The target was a bacterial dinitrogenase iron-molybdenum cofactor biosynthesis domain-containing protein, or possibly one domain of it: MKIGLLCDALGYKLMGAENAGHVKIYTIEDGALHEEEVKRIGDTGKLDVLIGKTMSESVVNSVDADIYLLSGADWVIKALEGYVMGTENMKKYRR

The starting binder was an antibody Fv: VH: QVQLQESGPGLVAPSQSLSITCTVSGFSLTIYDVNWVRQPPGKGLEWLGMIKLSGSADYNSALKSRLSISKDNSKSQVFLKMNSLHTDDTARYYCARLHEPDEIYWGQGTTVTVSS VL: DIVLTQSPASLSASVGETVTITCRASGNIGDYLAWYQQKQGKSPQLLVYYASSLADGVPSRFSGSGSGTQYSLKINSLQPDDFGSYYCQHLGYPLTFGGGTKLEIK

This is the structural model for those sequences.
């Protein structure tokens, strides 16, 4: 399972689609995080989940993933922690 | 509450190996990376390396041949080993979370003196 | 690897003065720069991140500025508690630190 988060160039700041140039990608296997990497939005490959502060139609149409919005978190790591632990209120984006 | 605490040997002889343990609490090593930084007396801060959430490590290229960083997620411990010690390795050694600006935490550090 | 050149290496100033410490990067670091204060015998404390954002609880007399390769930390109306060492840090990998500035009371 691959989780992507819209981010800045270093993968620290959680961003909305209008400002993000990159995606922080985490690989989860058997409930555990295994890999992390930062890629440009167009270079992510297949994602199972995409998280951002906001979305755009072009980003939504470019992925076949479950999409969640999280406007209240400033940092990728806090959004990831909240998703993995089930402790954040995320709104599912409806296509 | 996030805490990191270093535990080391205090005094070590030259040519021996250094081993320091960082015990963390308030966060999971399966999610967060941990960095090692040292500071010689009266001098600046030097990044040594990090252990990533995946269990792989990155090192300061100048020190890589002498360093080993590992962790035990179930014990919430990160380990630093440095071989072939010199007196110039005398420093205060810190473990820290340094990635996300509002999520930066330092341990109090442990002093290691390399001397005969 | 990014090299950070911090200046001055030491600085003497009186309470109430304004001081400026500079940090020059060997390449463009895109505002990925932090400033730390370190008091003797203590671990570093974050003052500024992303070049200009103040960390929680840091007095407004501290300010960070700069872009590209040139960054500064300014301390207005210096207080007794401000004496110590200051370090800049690049937030990208490999992590690197400036050589430090020791701020001493005149």
């Amino acid at each position: 399972m691959k989780i992507g988060l819209l981010c800045d160039a270093l993968g620290y700041k959680l961003m909305g689609a209008e400002n993000a140039g990159h995606v922080k990608i985490y690989t989860i296997e058997d409930g555990a995080l295994h890999e992390e990497e930062v890629k440009r939005i167009g270079d992510t490959g297949k994602l199972d989940v995409l998280i951002g502060k906001t979305m755009s139609e072009s980003v939504v149409n470019s992925v076949d993933a479950d999409i969640y919005l999280l406007s209240g978190a400033d940092w990728v790591i806090k959004a990831l922690e909240g998703y993995v632990m089930g402790t954040e209120n995320m709104k599912k984006y409806r296509r | 509450q996030v805490q990191l605490q270093e535990s080391g040997p205090g005094l070590v002889a030259p040519s021996q190996s250094l081993s320091i343990t960082c015990t963390v609490s308030g966060f999971s090593l399966t999610i967060y990376d941990v960095n090692w930084v040292r500071q010689p007396p009266g001098k600046g801060l030097e990044w040594l390396g990090m252990i990533k959430l995946s269990g792989s490590a990155d090192y300061n290229s100048a020190l890589k041949s002498r360093l080993s960083i590992s962790k035990d997620n179930s014990k919430s411990q990160v380990f630093l080993k440095m071989n072939s010690l010199h007196t110039d390795d005398t420093a205060r050694y810190y473990c820290a979370r340094l990635h996300e600006p509002d999520e930066i935490y330092w341990g109090q550090g442990t002093t290691v003196t390399v001397s005969s | 690897d990014i090299v950070l050149t911090q200046s001055p290496a030491s600085l003497s100033a009186s309470v109430g003065e304004t001081v400026t410490i500079t940090c020059r990067a060997s390449g463009n670091i895109g505002d990925y720069l932090a400033w730390y204060q370190q008091k003797q015998g203590k671990s570093p404390q974050l003052l500024v991140y992303y070049a200009s954002s103040l960390a929680d609880g840091v007095p407004s007399r501290f300010s960070g500025s700069g872009s590209g390769t040139q960054y500064s930390l300014k301390i207005n109306s210096l207080q007794p508690d401000d004496f110590g060492s200051y370090y800049c840090q690049h937030l990208g990998y490999p992590l690197t630190f400036g050589g430090g500035t020791k701020l001493e009371i005149k």

The site spanned loops (Asp8, Ala9, Leu10, Tyr12, Trp75), strands (Tyr26, Leu33, His34, Glu35) and a helical face (Ile77, Lys78, Leu80, Glu81, Val84, Met85). At the start, CDR-H1 lay on the helix, CDR-H2 on the strands, and CDR-H3 across Tyr12, Trp75, Ile77 and Lys78, while the light chain met the loops. Binder residues below are marked VH or VL and numbered sequentially along each chain, and unmarked residues belong to the target. All structures and binding effects described here come from computation, not measurement. Each design was compared with the parent sequence, meaning the best one up to that point.

VH Ser54Leu, in CDR-H2, ranked far worse than the starting sequence. The serine had rested against His34, and with leucine the complex could not be modelled with any confidence. There were therefore no new contacts to inspect, but a bulky, greasy side chain may fit poorly beside this polar stretch of strand.

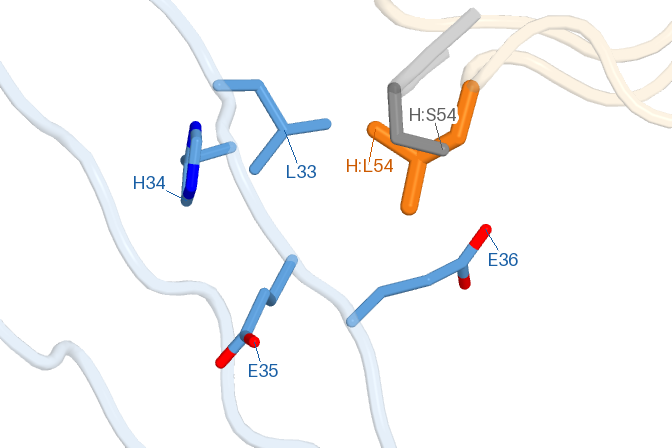
VH Ser54Leu near Leu33, His34, Glu35 and Glu36, with the old side chain in gray, the new one in orange and target residues in blue. The close-ups each come from a single predicted structure, whose polar contacts are dashed; some don't hold up in repeat predictions, and the text doesn't count them.

Combining VH Tyr32Asn (CDR-H1) with VL Tyr32Val (CDR-L1) gave a large predicted loss. The VH tyrosine had covered Ile77 and Glu81 and hydrogen-bonded to the latter. The VL tyrosine had lain against Asp8 and Leu10, with hydrogen bonds to Asp8 and the Ala9 backbone. No reliable binding geometry emerged without them. Both substitutions removed a ring and a hydroxyl, and their effects could not be separated.

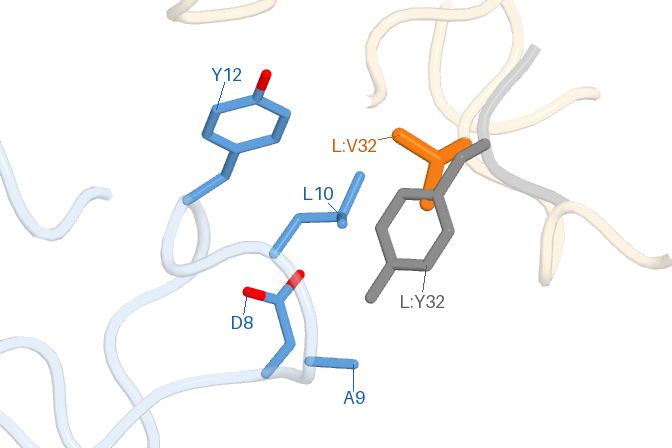
VL Tyr32Val, laid onto the earlier design's pose, with Asp8, Ala9, Leu10 and Tyr12.

With VH Tyr32His alone, the modelled interaction got weaker. Histidine still touched Ile77 and kept a hydrogen bond to Glu81, but it no longer packed against that glutamate. This suggested that the hydrogen bond was only part of the job, and that tyrosine's larger ring was useful for covering the helix.

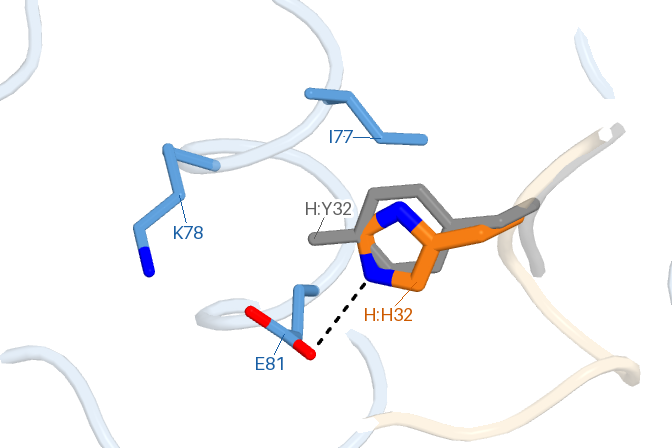
VH Tyr32His beside Ile77, Lys78 and Glu81.

VH Leu53Met, in CDR-H2, ranked far worse. Methionine reached the same Tyr26 and Leu33 patch as leucine. Elsewhere, VH Ser54 picked up Leu33 and VL Tyr32 picked up Tyr12, while VL Tyr50 lost its hydrogen bond to Asp8. These shifts did not readily explain so large a drop, although a flexible, unbranched chain may fill the patch less snugly than leucine.

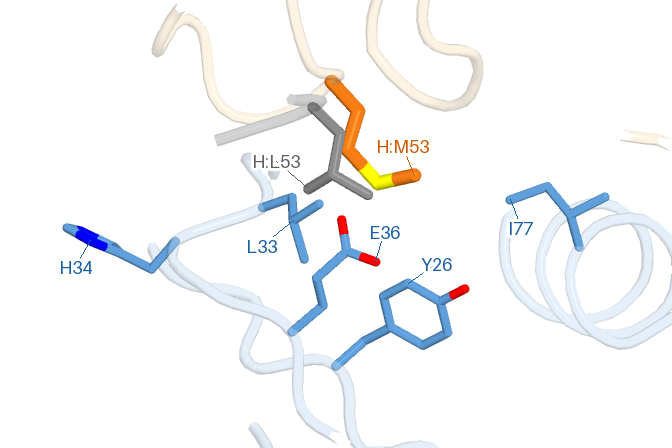
VH Leu53Met among Tyr26, Leu33, His34, Glu36 and Ile77.

At the same position, VH Leu53Ser brought a predicted loss. Serine gave up the packing on Tyr26 and Leu33 and formed a hydrogen bond to Glu36 instead. That was probably a poor trade, since an exposed hydrogen bond competes with water, whereas burying nonpolar surface usually pays. Together with the methionine result, it pointed to a need for leucine's shape as well as its hydrophobicity.

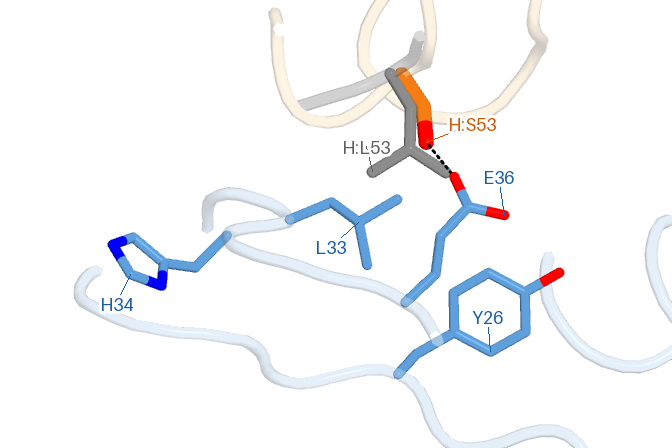
VH Leu53Ser with Tyr26, Leu33, His34 and Glu36.

The pair VH Thr30Ser (CDR-H1) and VL Tyr50Phe (CDR-L2) ranked better and became the parent sequence. VH position 30 only grazed Leu33, before and after. VL Tyr50 had hydrogen-bonded to Asp8 and rested on Trp75. Phenylalanine, lacking the hydroxyl, lost that bond but lay against Tyr12 and Lys13 as well as Trp75. VL Tyr32 and VL Leu91 also gained packing on Tyr12, and VH Leu53 reached Glu35. Closer packing around Tyr12 was a plausible cause, though this design alone could not credit either substitution.

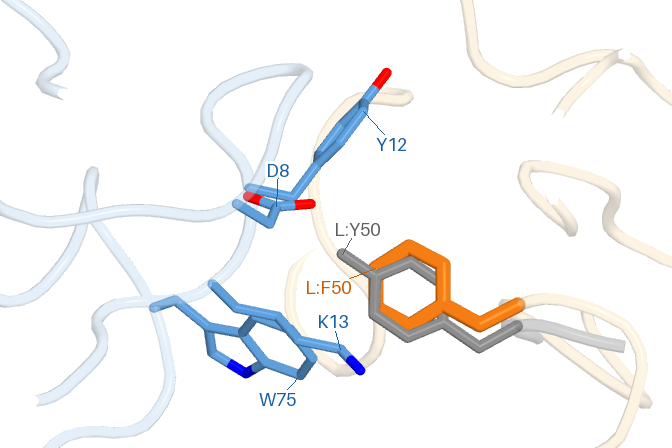
VL Tyr50Phe near Asp8, Tyr12, Lys13 and Trp75.

A large predicted loss followed from VH Ser30Asn together with VL Tyr93Gln (CDR-L3). Both positions stayed at the fringe, the first brushing Leu33 and the second Tyr12. Further in, VH Ser54 left His34, VH Glu100 moved from Tyr12 to Lys78, and VH Glu103 lost Lys78. The substituted residues' own contacts did not account for the result, so an indirect effect of one or both on the loops was possible.

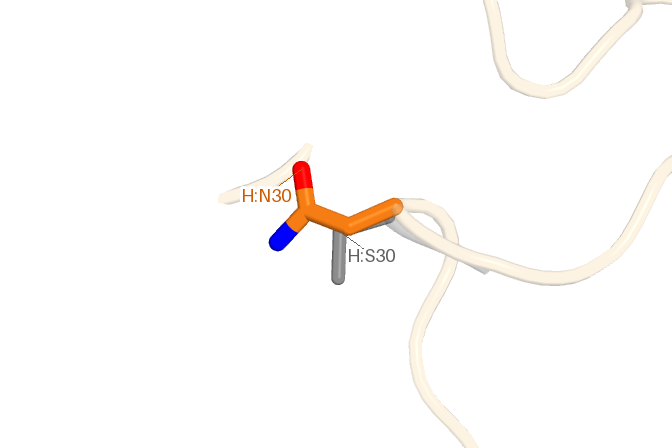
VH Ser30Asn, with no target residue close enough to be drawn.

Reverting with VL Phe50Tyr weakened the modelled interaction. The restored tyrosine made only glancing contact with Lys13 and Trp75, left Tyr12, and did not recover its hydrogen bond to Asp8. VL Tyr32 lost its bond to the Ala9 backbone, VH Leu53 lost Glu35, and VH Glu100 lost Tyr12. Since VH Ser30 was still present, this isolated a benefit of phenylalanine, perhaps because a ring without a hydroxyl settles more easily against the target's aromatic side chains.

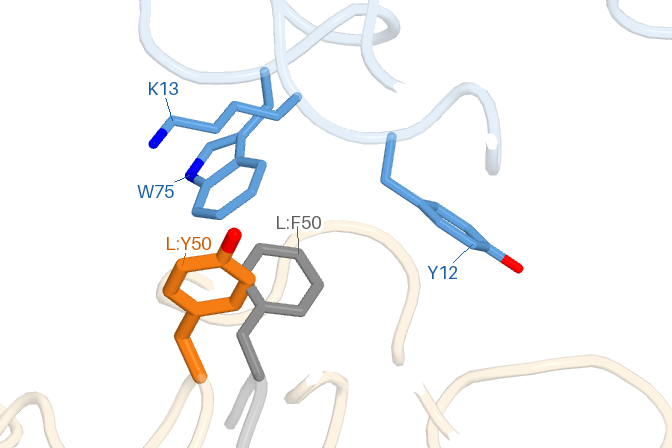
VL Phe50Tyr beside Tyr12, Lys13 and Trp75.

VL Tyr32Asn ranked far worse than the parent sequence. The tyrosine had stretched across Asp8, Ala9, Leu10 and Tyr12, hydrogen-bonding to Asp8 and the Ala9 backbone, whereas asparagine retained only Leu10. VH Ile31 also slipped from Glu81 and Met85 toward Leu33, and a new salt bridge from VL Asp31 to Lys13 did not compensate. Asparagine can form hydrogen bonds, but it was apparently too short to replace a ring that both covered the loop and carried a hydroxyl to it.

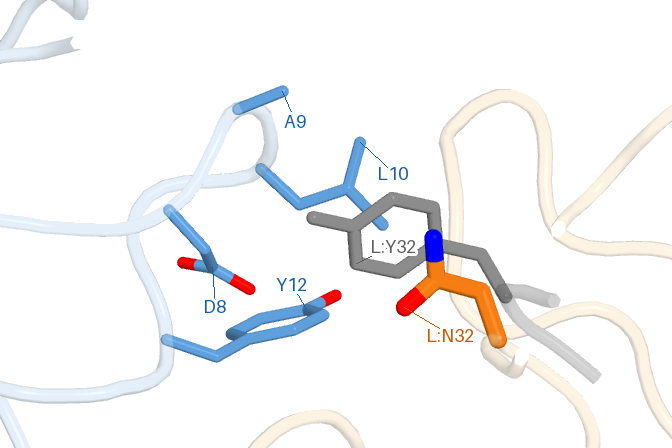
VL Tyr32Asn with Asp8, Ala9, Leu10 and Tyr12.

The reversion VH Ser30Thr left the ranking essentially unchanged, so serine stayed. Either residue made only marginal contact with Leu33, and the extra methyl group seemed to matter little. This supported VL Phe50 as the source of the earlier paired gain.

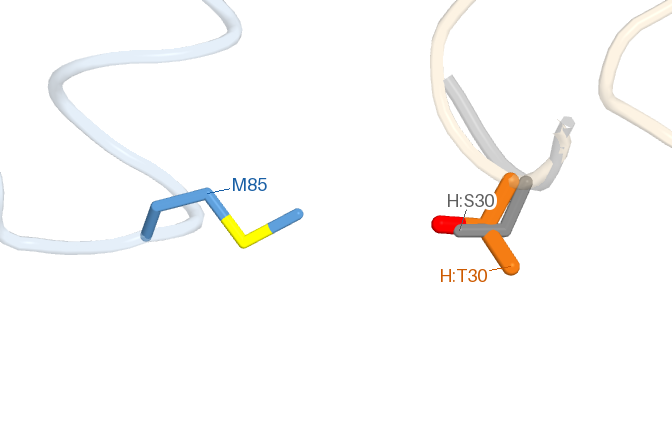
VH Ser30Thr near Met85.

When VH Ile31Pro (CDR-H1) was combined with VL Tyr32His, the modelled interaction got much weaker. The isoleucine had lain along Ile77, Glu81 and Met85, and the tyrosine had held the loop from Asp8 to Tyr12. The variant could not be placed reliably on the target. Proline restricts the backbone and histidine lacks tyrosine's reach, so either or both could have been responsible.

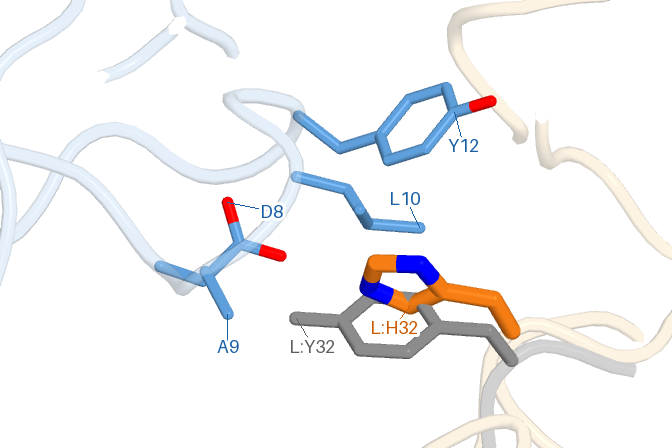
VL Tyr32His, laid onto the earlier design's pose, with Asp8, Ala9, Leu10 and Tyr12.

VH Glu103Lys, in CDR-H3, produced a predicted gain and was carried forward. The glutamate had packed against Lys78 without forming a salt bridge, and the lysine made no consistent contact with the target. Its neighbours rearranged: VH Glu100 traded Tyr12 and Ile77 for Lys78, VH His99 gained Ile77, and VH Pro101 gained Tyr12, while VL Phe50 lost Lys13. The benefit was presumably indirect, perhaps from easing the crowding of negative charge in a loop that also carried VH Glu100 and VH Asp102.

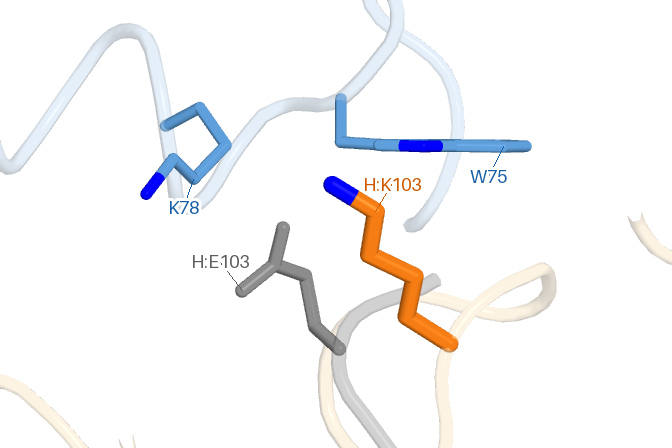
VH Glu103Lys near Trp75 and Lys78.

In the same loop, VH His99Tyr ranked worse. Tyrosine kept histidine's contact with Ile77 and added one with Tyr12, and VH Leu53 gained His34. The extra contacts did not explain a loss, but the larger ring may have been awkward to accommodate between CDR-H3 and the target.

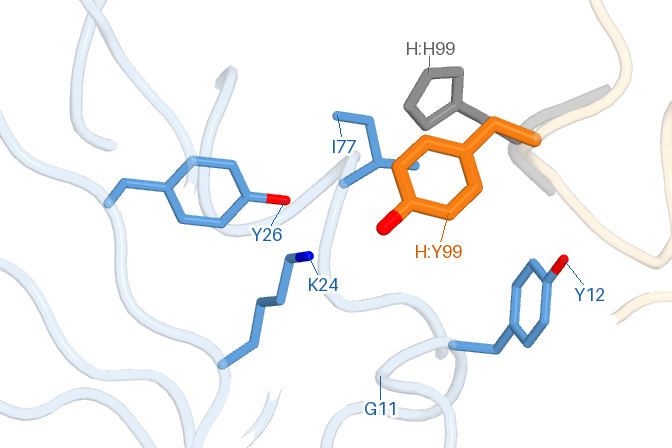
VH His99Tyr among Gly11, Tyr12, Lys24, Tyr26 and Ile77.

VH His99Asp strengthened the modelled interaction and joined the parent sequence. Aspartate touched Ile77 just as histidine had, and the visible differences lay elsewhere. In CDR-H2, VH Lys52 packed against Glu35 and formed a salt bridge with it, and VH Leu53 reached His34. An unfavourable approach between VH Asp33 and Glu35 also disappeared. With aspartate ahead of histidine and histidine ahead of tyrosine, a smaller side chain may have let VH seat better on the strands, though charge could also have contributed.

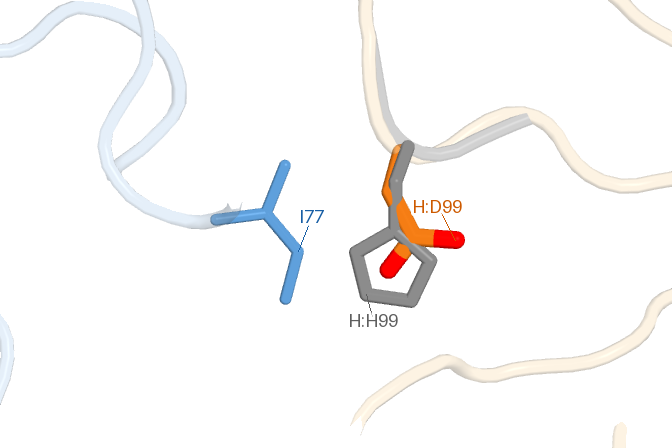
VH His99Asp beside Ile77.

VH Leu98Tyr, at the base of CDR-H3, made no appreciable predicted difference and was not kept. Leucine and tyrosine alike only skimmed Tyr12, so the added ring seemed to have little target surface within reach.

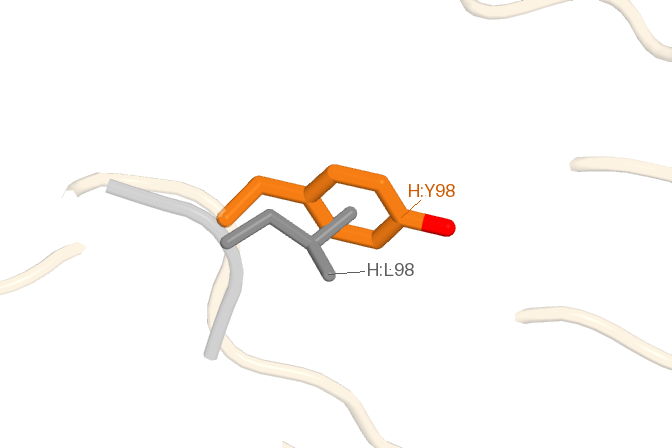
VH Leu98Tyr, with no target residue close enough to be drawn.

With VH Asp102Glu, also in CDR-H3, the design ranked about level with the parent sequence, which kept its aspartate. Both acids packed on Trp75 and hydrogen-bonded to it. The longer glutamate also came near the like-charged Asp74, with no evident net cost.

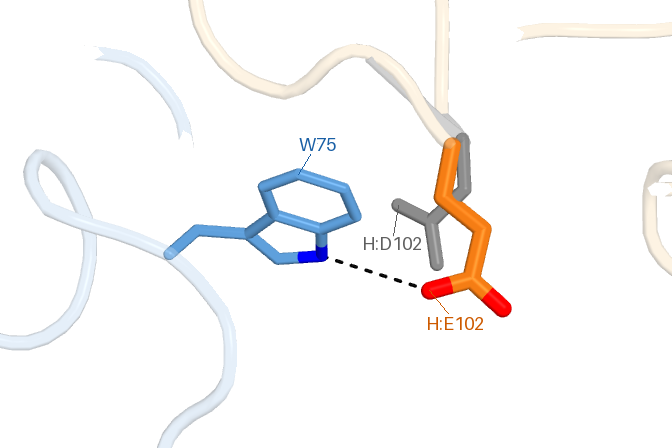
VH Asp102Glu beside Trp75.

The best design overall carried VH Thr30Ser, VH His99Asp, VH Glu103Lys and VL Tyr50Phe. It ranked far better than the starting sequence, and its interface was predicted with confidence.

Its sequence was: VH: QVQLQESGPGLVAPSQSLSITCTVSGFSLSIYDVNWVRQPPGKGLEWLGMIKLSGSADYNSALKSRLSISKDNSKSQVFLKMNSLHTDDTARYYCARLDEPDKIYWGQGTTVTVSS VL: DIVLTQSPASLSASVGETVTITCRASGNIGDYLAWYQQKQGKSPQLLVYFASSLADGVPSRFSGSGSGTQYSLKINSLQPDDFGSYYCQHLGYPLTFGGGTKLEIK

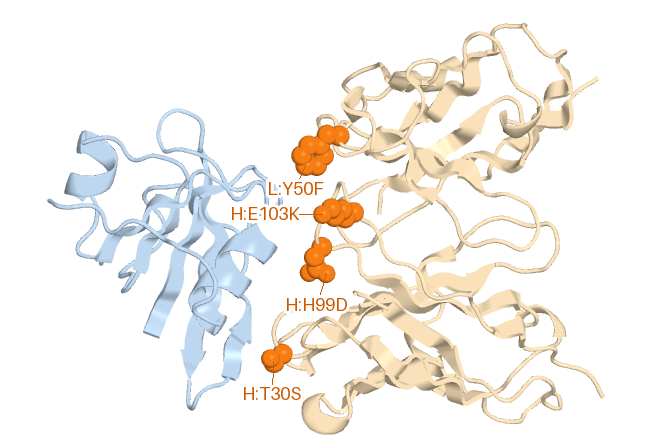
The whole final complex, with the target in pale blue, the binder in pale orange and side chains that differ from the start as orange spheres.

For this target, the predictions favored aromatic side chains on the loops and helix. VL 32 needed tyrosine to cover Asp8, Leu10 and Tyr12 and to hydrogen-bond with Asp8 and the loop backbone. VH 32 preferred tyrosine over Ile77 and Glu81, next to VH Ile31 on Glu81 and Met85. VL 50 did better with phenylalanine against Tyr12 and Trp75. VL Tyr49, VL Leu91, VH Glu100 and VH Pro101 completed the packing on those two target rings, though they were never varied.

On the strands, the models favored leucine at VH 53 over Tyr26 and Leu33. It was flanked by VH Lys52, paired with Glu35, and the small VH Ser54, which hydrogen-bonded to Glu35 in the final model. In CDR-H3 they preferred a compact aspartate at VH 99 and lysine over glutamate at VH 103, and accepted either acid at VH 102 against Trp75. Serine or threonine at VH 30 and leucine or tyrosine at VH 98 made little difference.

The predictions argued against shrinking either Tyr32, putting methionine or serine at VH 53, placing leucine at VH 54 or tyrosine at VH 99, and restoring the hydroxyl at VL 50. VH Pro31, VH Asn30 and VL Gln93 appeared only in pairs that ranked far worse, so they remained suspect without being individually ruled out.